# Editing a minibinder against UPF0235 protein KDK44_02920

The target, UPF0235 protein KDK44_02920 from a Chlamydiia bacterium, or possibly one domain of it: MLRQQAASKKIFGQKYPSFRSTIVIIQVKVIASARENRVVGFDNEVLKVKCTAIAEKGKANAAVIALLADYYGVSKSAITIVRGATSSFKTVNVATTMSL

The starting binder, 85 residues long: MIYSAYLFSPNGELPVYEEDDDLKEFKRNVTRRIRENASKYSRIVVERDGKVVFEYRGKKGGPLNKEEILRRLELIFLALKQLEQ

The predicted pose of the binder on its target:
């Protein structure tokens, strides 16, 4: 049974739940054989990513994982391609610290 | 659903506060404040219906790095949007 104590946060400081890994789902479009590895940005809720890796089955995946990990400041193990491993359009899970 | 953000400055000044029940407007307003003034803030707290869902602090209590916080907030706003499903 949860007690209501949120009204006191100014007086007691904020009560924070334990922050845990939360999975954020991102749609990614990979532009292979680019001149640089770079996160371009979101366009219509799809994150566009340029990779220098060639467009062979799965060859860009390690580069995409490394690039997203660096971009978001998370470990590579926090980035998982869950759909589209052999497609330029990928569904990616990003584990991040928050409470939901 | 009410989304709230507190943007804290060093030295205990009253935080800047944003609130909105529209996530798109909330994201827009918080993002604008960060883009304009990230160096004035040392800490951000985001709440959903009064419950803290995200906290971020500048290194050693110093100013927020604009690009780092914007990239992290991108994930947070996506997570919040996915909860509205």
């Amino acid at each position: 049974m949860l007690r209501q104590q949120a009204a006191s946060k100014k007086i007691f400081g904020q009560k924070y739940p334990s922050f845990r890994s939360t999975i954020v789902i991102i749609q990614v479009k990979v532009i292979a054989s680019a001149r640089e590895n770079r996160v371009v940005g979101f366009d219509n809720e799809v994150l566009k990513v340029k990779c220098t890796a060639i467009a062979e089955k799965g060859k860009a995946n390690a580069a995409v994982i490394a690039l997203l990990a660096d971009y978001y400041g998370v470990s590579k193990s926090a980035i998982t391609i869950v759909r589209g491993a052999t497609s330029s359009f990928k569904t990616v899970n990003v584990a991040t610290t928050m409470s939901l | 659903m009410i989304y709230s953000a507190y943007l804290f400055s060093p030295n205990g000044e009253l935080p800047v506060y944003e609130e909105d029940d529209d996530l798109k407007e909330f994201k827009r307003n918080v993002t604008r404040r960060i883009r304009e003034n990230a160096s004035k803030y040392s800490r951000i707290v985001v709440e959903r219906d009064g419950k803290v869902v995200f906290e971020y602090r500048g290194k050693k209590g110093g100013p927020l790095n604009k690009e780092e916080i914007l990239r992290r907030l991108e994930l947070i706003f996506l997570a919040l949007k996915q909860l509205e499903q």

The site combined a largely nonpolar patch, including target Val24, Phe42, Tyr72, Val94 and Met98, with loops bearing Tyr16, Phe19, Ser99 and Leu100. The binder's second helix lay across the patch, while its fourth strand met the loops.

Nothing here was measured: every structure and every effect on binding is a prediction. Each round edited the best design up to that point, called the parent, and was compared with it.

## Round 1: Phe54 to Trp

Changing binder Phe54 to Trp made predicted binding stronger. On the fourth strand, Phe had only grazed target Phe19 and Thr97, whereas Trp rested against Met98. The larger ring probably reached more nonpolar surface, although that contact was marginal in later models. Binder Phe8 also gained contact with target Ile11. Trp54 was carried forward.

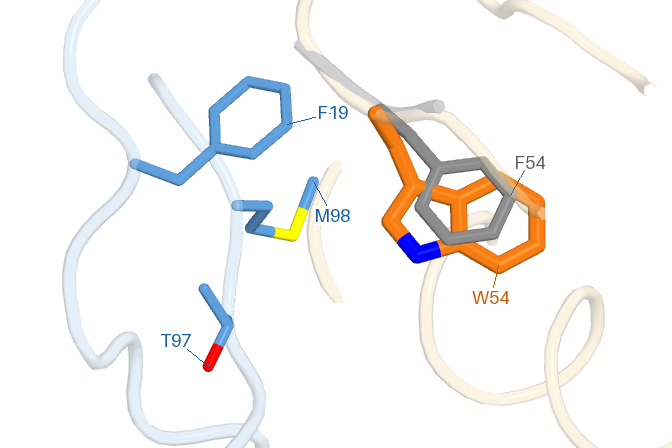
Binder Phe54 to Trp, with the old side chain gray, the new one orange, and target Phe19, Thr97 and Met98 blue. Throughout, dashed lines are the polar contacts of just the one model drawn; the text follows the consensus of the predictions, so the two can differ.

## Round 2: Glu55 to Met and Glu68 to Arg

With binder Glu55 changed to Met and Glu68 to Arg, computed binding went up. Met55, on the fourth strand, lay against target Tyr16 and Phe19, where Glu had met only Tyr16, but binder Arg43 lost its hydrogen bond to Tyr16. On the second helix, Arg68 brushed target Gly73, which Glu had not reached. Added nonpolar contact or altered charge could have helped, and this round could not separate them. Both edits were kept.

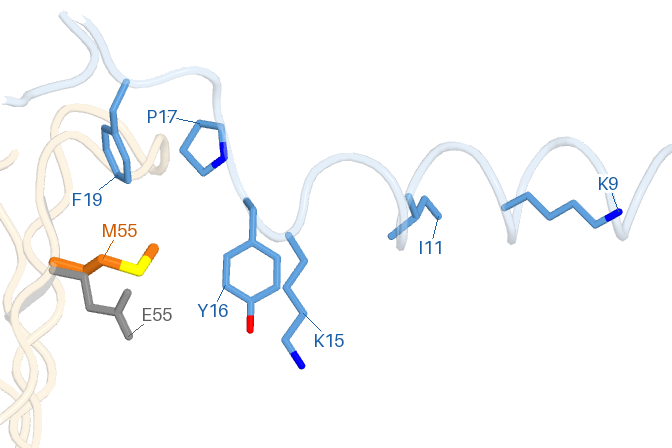
Binder Glu55 to Met, near target Tyr16, Pro17 and Phe19.

## Round 3: Arg72 to Lys and Ile76 to Gly

The binder with Arg72 changed to Lys and Ile76 to Gly was predicted to bind more weakly. Both sit on the second helix. Lys72 hydrogen-bonded to the backbone of target Tyr72 and Gly73, which Arg had only skimmed. Gly76, however, gave up most of Ile's contact with target Met98. Glycine has no side chain and tends to destabilize helices, making it the likelier cause. The parent stayed.

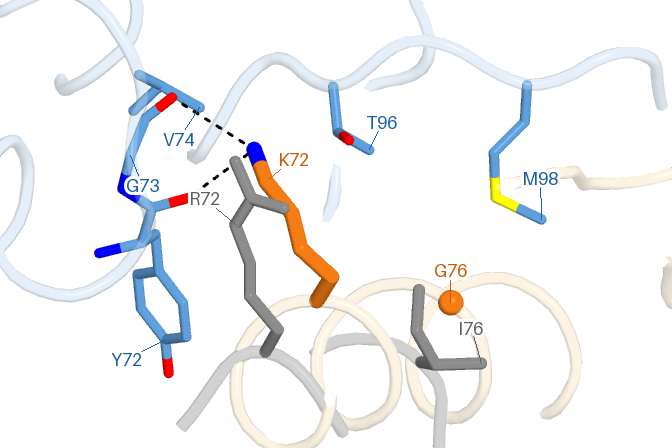
Binder Arg72 to Lys and Ile76 to Gly, with target Tyr72, Gly73 and Met98.

## Round 4: Trp54 to Tyr and Leu75 to Arg

Predicted binding was far weaker after binder Trp54 became Tyr and Leu75 became Arg. The complex could not be modelled reliably, so the new contacts were unknown. In the parent, Trp54 lightly touched target Phe19, Thr97 and Met98, and Leu75 nestled against Tyr72 and Val94. Forcing a charge into that nonpolar spot was plausibly costly, though neither edit was tested alone. Both were discarded.

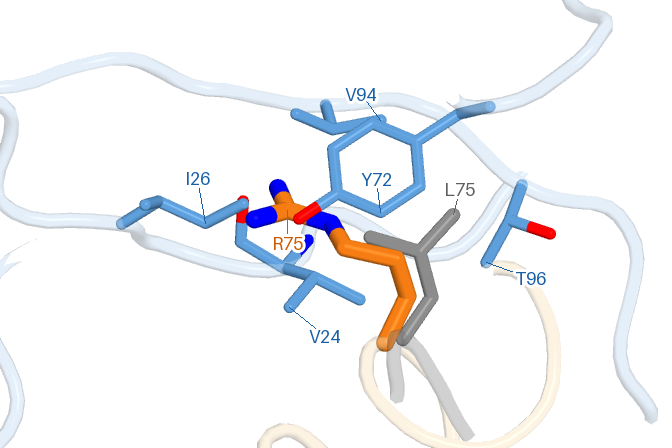
Binder Leu75 to Arg, laid onto the parent's pose among target Val24, Tyr72 and Val94.

## Round 5: Met55 to Glu and Arg72 to Lys

Returning binder Met55 to Glu and changing Arg72 to Lys left computed binding about the same. Glu55 met target Tyr16 and Phe19 as Met had, and binder Arg43 recovered its hydrogen bond to Tyr16. Lys72 again bonded to the target backbone. The result suggested that Met55 was dispensable and that Gly76 had caused the loss in round 3. The parent was retained.

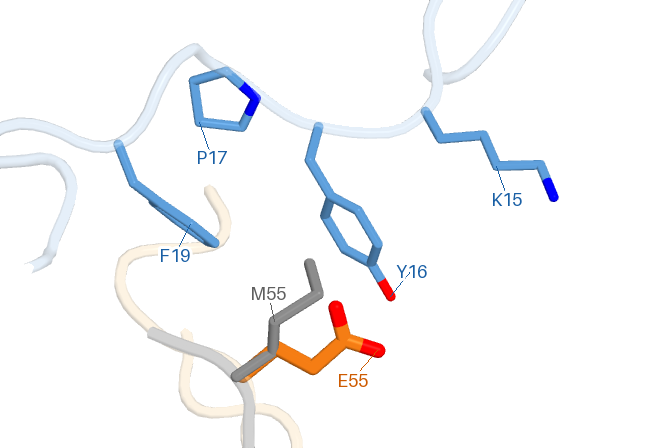
Binder Met55 to Glu, beside target Tyr16 and Phe19.

## Round 6: Gln82 to Val

Changing binder Gln82 to Val made predicted binding much weaker. Near the end of the second helix, Gln had lain against target Ile25 and hydrogen-bonded to its backbone. Val's side chain cannot form that bond, and it met target Thr22 instead as the pose shifted. Binder Val52 and Val53 lost contacts too, suggesting that Gln82 helped position the whole binder. The edit was dropped.

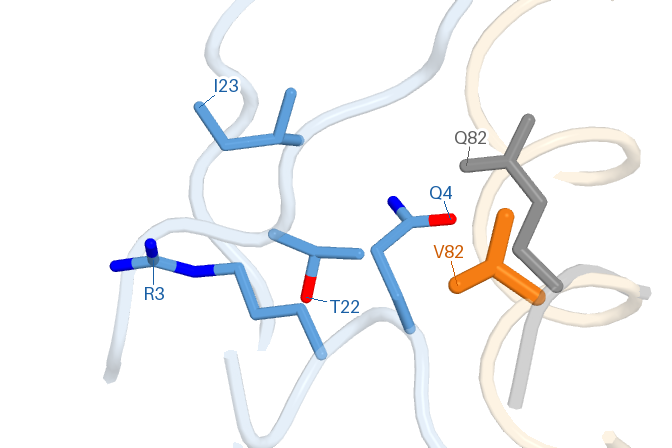
Binder Gln82 to Val, with the old binder laid onto the new pose near target Thr22 and Ile23.

## Round 7: Ala79 to Gly and Gln82 to Leu

Computed binding fell sharply when binder Ala79 became Gly and Gln82 became Leu. Ala79 had sat against target Met98, where Gly kept only glancing contact. Leu82 just reached target Ile23 and made no bond to Ile25. A second nonpolar replacement thus pointed to the value of Gln's amide, although another glycine in the helix may have contributed. Neither edit was kept.

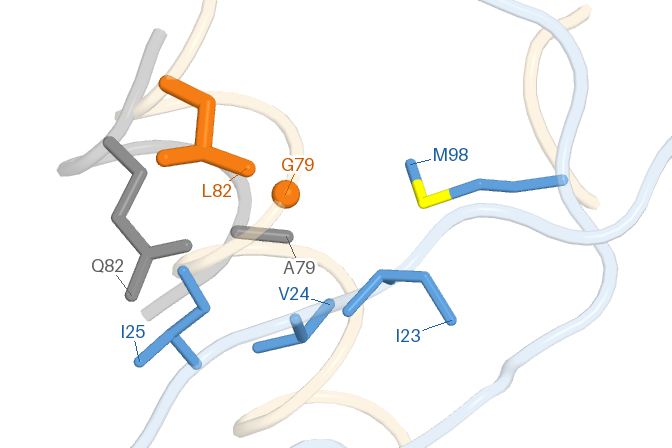
Binder Ala79 to Gly and Gln82 to Leu, with target Ile23, Val24, Ile25 and Met98.

## Round 8: Val53 to Ala, Trp54 to Glu and Leu78 to Glu

The binder carrying Val53 to Ala, Trp54 to Glu and Leu78 to Glu was predicted to bind far more weakly. Ala53 preserved the backbone hydrogen bond with target Ser99 but lost Val's snug fit against Ser99 and Leu100. Glu54 only skimmed target Thr97 and Met98. On the helix, Glu78 still met target Val24 but lost Ile26 and Phe42. New hydrogen bonds elsewhere apparently could not offset less nonpolar contact and charges placed beside greasy residues. The parent stood.

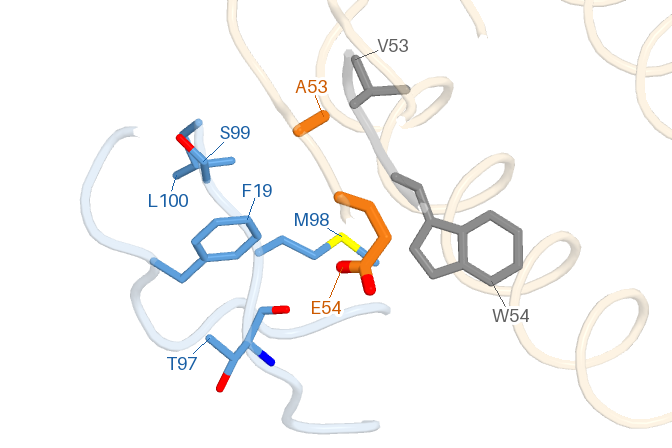
Binder Val53 to Ala and Trp54 to Glu, with target Thr97, Met98, Ser99 and Leu100.

## Round 9: Asn11 to Lys and Arg71 to Asn

With binder Asn11 changed to Lys and Arg71 to Asn, predicted binding was stronger. Loop position 11 made no lasting contact in either form. On the second helix, Arg71 had simply leaned on target Tyr71, whereas Asn also hydrogen-bonded to its backbone and side chain. Binder Glu74 gained a bond to the same tyrosine, and binder Arg72 one to target Thr96. The short amide probably suited this polar edge, though it was not tested alone. Both edits entered the parent.

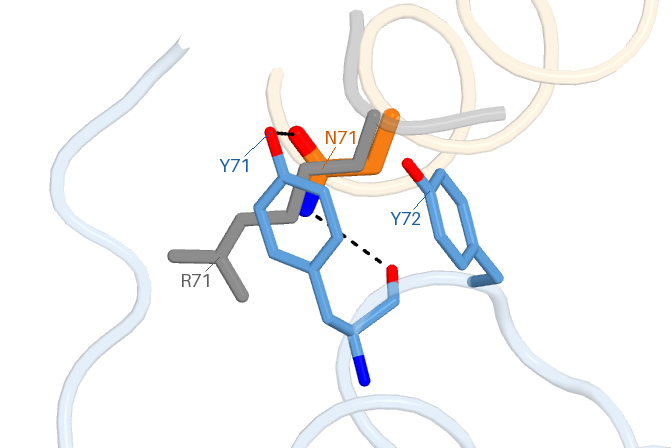
Binder Arg71 to Asn, beside target Tyr71 and Tyr72.

## Round 10: Ser39 to Asp, Met55 to Glu and Tyr56 to Lys

Computed binding went down with binder Ser39 changed to Asp, Met55 to Glu and Tyr56 to Lys. Glu55 kept the contacts with target Tyr16 and Phe19. Neither loop position 39 nor strand position 56 engaged the target before or after. Binder Val53 lost contact with target Met98, but the contacts offered no clear explanation. The edits were set aside.

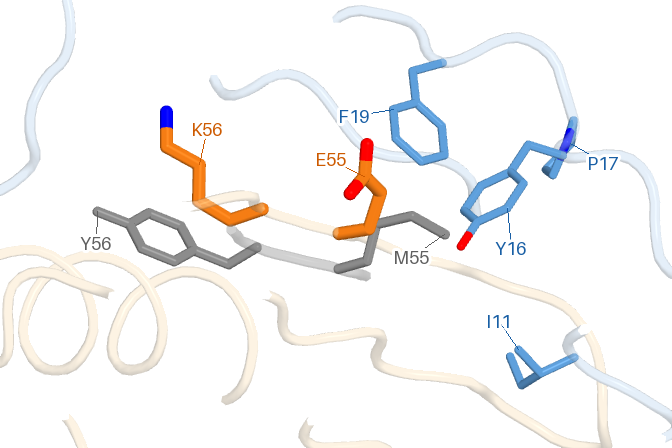
Binder Met55 to Glu and Tyr56 to Lys, with target Ile11, Tyr16 and Phe19.

## Round 11: Glu47 to Thr

Changing binder Glu47 to Thr made no appreciable difference to predicted binding. Both side chains, on the third strand, merely brushed target Ile11, so this position probably contributed little. The bond from binder Arg72 to target Thr96 disappeared without evident cost. The parent remained.

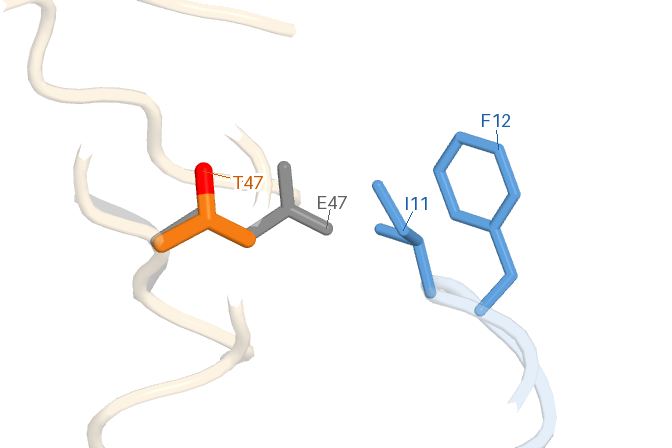
Binder Glu47 to Thr, near target Ile11 and Phe12.

## Round 12: Met55 to Glu and Arg72 to Lys

Binder Met55 to Glu and Arg72 to Lys, now in the newer parent, again left computed binding level. Glu55 held target Tyr16 but lost Phe19. Lys72 exchanged Arg's bond to target Thr96 for contact and backbone bonds with Tyr72 and Gly73. The pair was not adopted.

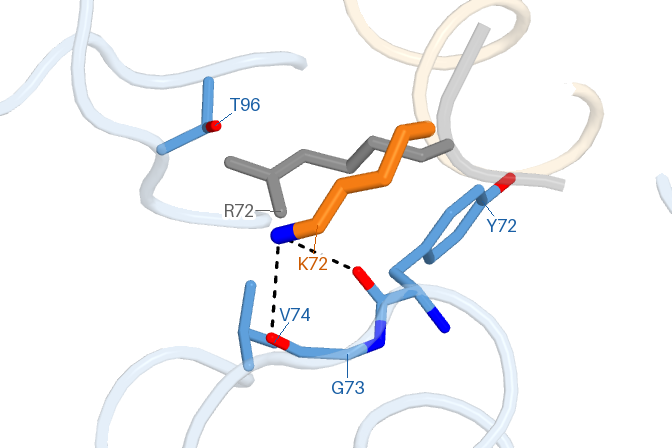
Binder Arg72 to Lys, with target Tyr72, Gly73 and Thr96.

## Round 13: Arg72 to Lys

On its own, binder Arg72 to Lys was predicted to bind about as tightly as the parent. Lys made the same exchange of target Thr96 for Tyr72 and Gly73, so either long, positive side chain seemed adequate. Together with round 12, this implied that Met and Glu were also roughly equivalent at binder position 55. Arg72 stayed.

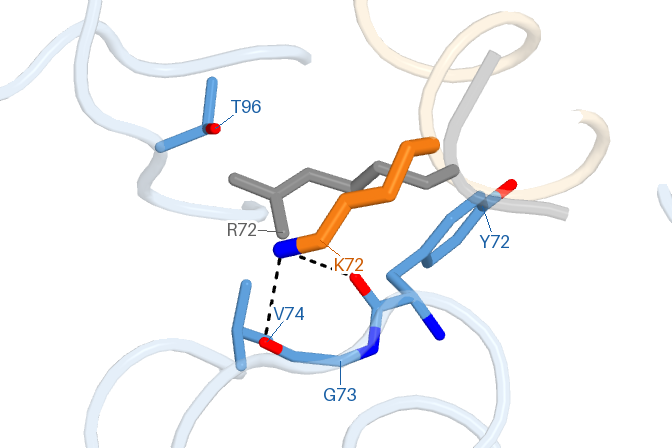
Binder Arg72 to Lys as a single edit, near target Tyr72, Gly73 and Thr96.

## Round 14: Lys27 to Ala, Met55 to Glu and Leu83 to Ala

Predicted binding was stronger with binder Lys27 changed to Ala, Met55 to Glu and Leu83 to Ala. Position 27, on the first helix, stayed clear of the target. Glu55 kept target Tyr16 but not Phe19, and binder Arg43 regained its bond to Tyr16. At the end of the second helix, Ala83 gave up most of Leu's contact with target Leu100, which binder Arg48 now met. The smaller residue may have made room, but the gain could not be assigned to one edit. All three were carried forward.

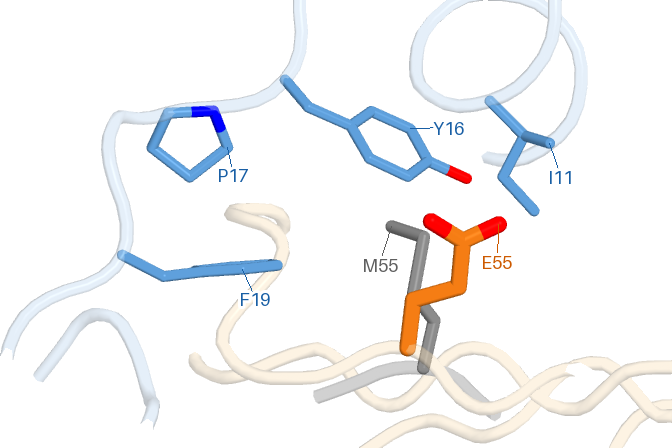
Binder Met55 to Glu, with target Tyr16, Pro17 and Phe19.

## Round 15: Glu19 to Pro and Val52 to Ser

Computed binding held steady when binder Glu19 became Pro and Val52 became Ser. Pro19, on the second strand, lost the salt bridge to target Arg3. Ser52, on the fourth, traded Val's close contact with target Tyr16 and Phe19 for a light touch on Phe19 and Ser99. Binder Arg43 and Glu55 also let go of Tyr16, suggesting that this side of the interface was forgiving. The parent was kept.

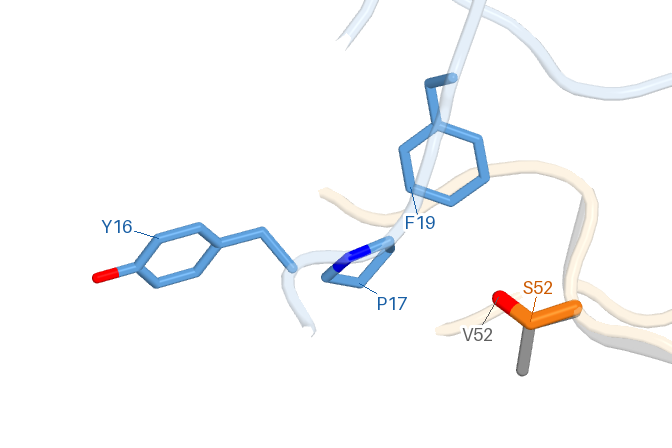
Binder Val52 to Ser, near target Tyr16 and Phe19.

## Round 16: Glu19 to Leu and Leu78 to His

Changing binder Glu19 to Leu and Leu78 to His made predicted binding far weaker. Leu19 lost the salt bridge to target Arg3, a loss tolerated in round 15. His78 kept target Ile26 and Phe42 and bonded to the Ile25 backbone, but it left Val24 and the pose shifted. The rigid, polar ring was the likelier cause, fitting this nonpolar spot less well than Leu. Both edits were dropped.

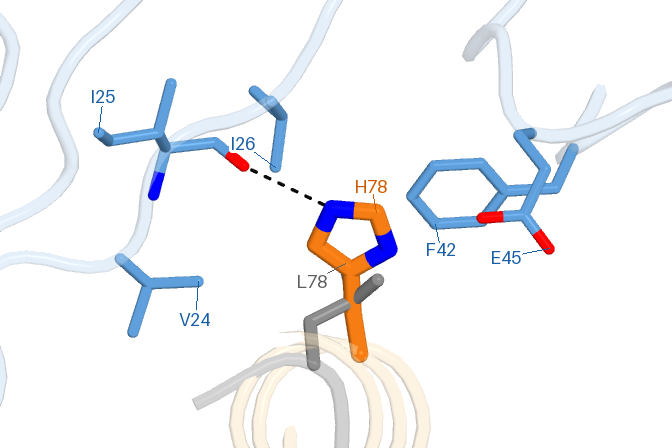
Binder Leu78 to His, among target Val24, Ile25, Ile26 and Phe42.

## The final design

The best design came from round 14. It was predicted to bind far more tightly than the starting binder, with a confidently modelled interface. It carried Asn11 to Lys, Lys27 to Ala, Phe54 to Trp, Glu68 to Arg, Arg71 to Asn and Leu83 to Ala, while position 55 had returned to Glu.

Its sequence: MIYSAYLFSPKGELPVYEEDDDLKEFARNVTRRIRENASKYSRIVVERDGKVVWEYRGKKGGPLNKERILNRLELIFLALKQAEQ

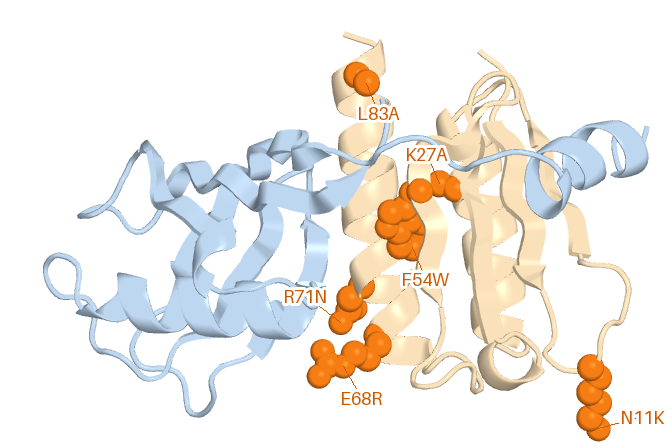
The whole final complex, with the target pale blue, the binder pale orange, and side chains that differ from the start as orange spheres.

## What this target wants from a binder

The predictions favored a helix with a nonpolar face: binder Leu75 and Leu78 against target Val24, Ile26, Phe42, Tyr72 and Val94, and binder Ile76 and Ala79 against target Met98. Beside it, they favored a large aromatic, Trp, at binder position 54, and retaining Val53, which paired with the backbone of target Ser99.

At the edges, they favored well-placed hydrogen bonds, most clearly from binder Gln82 to the backbone of target Ile25. Binder Asn71 and Glu74 also bonded to target Tyr71 in the best design. Binder positions 19, 47, 52, 55 and 72 tolerated the particular alternatives that left computed binding level.

The predictions argued against a nonpolar residue at binder position 82. They also disfavored charged or polar residues at 75 and 78 and glycine in the contacting helix, although those edits were only tested alongside others.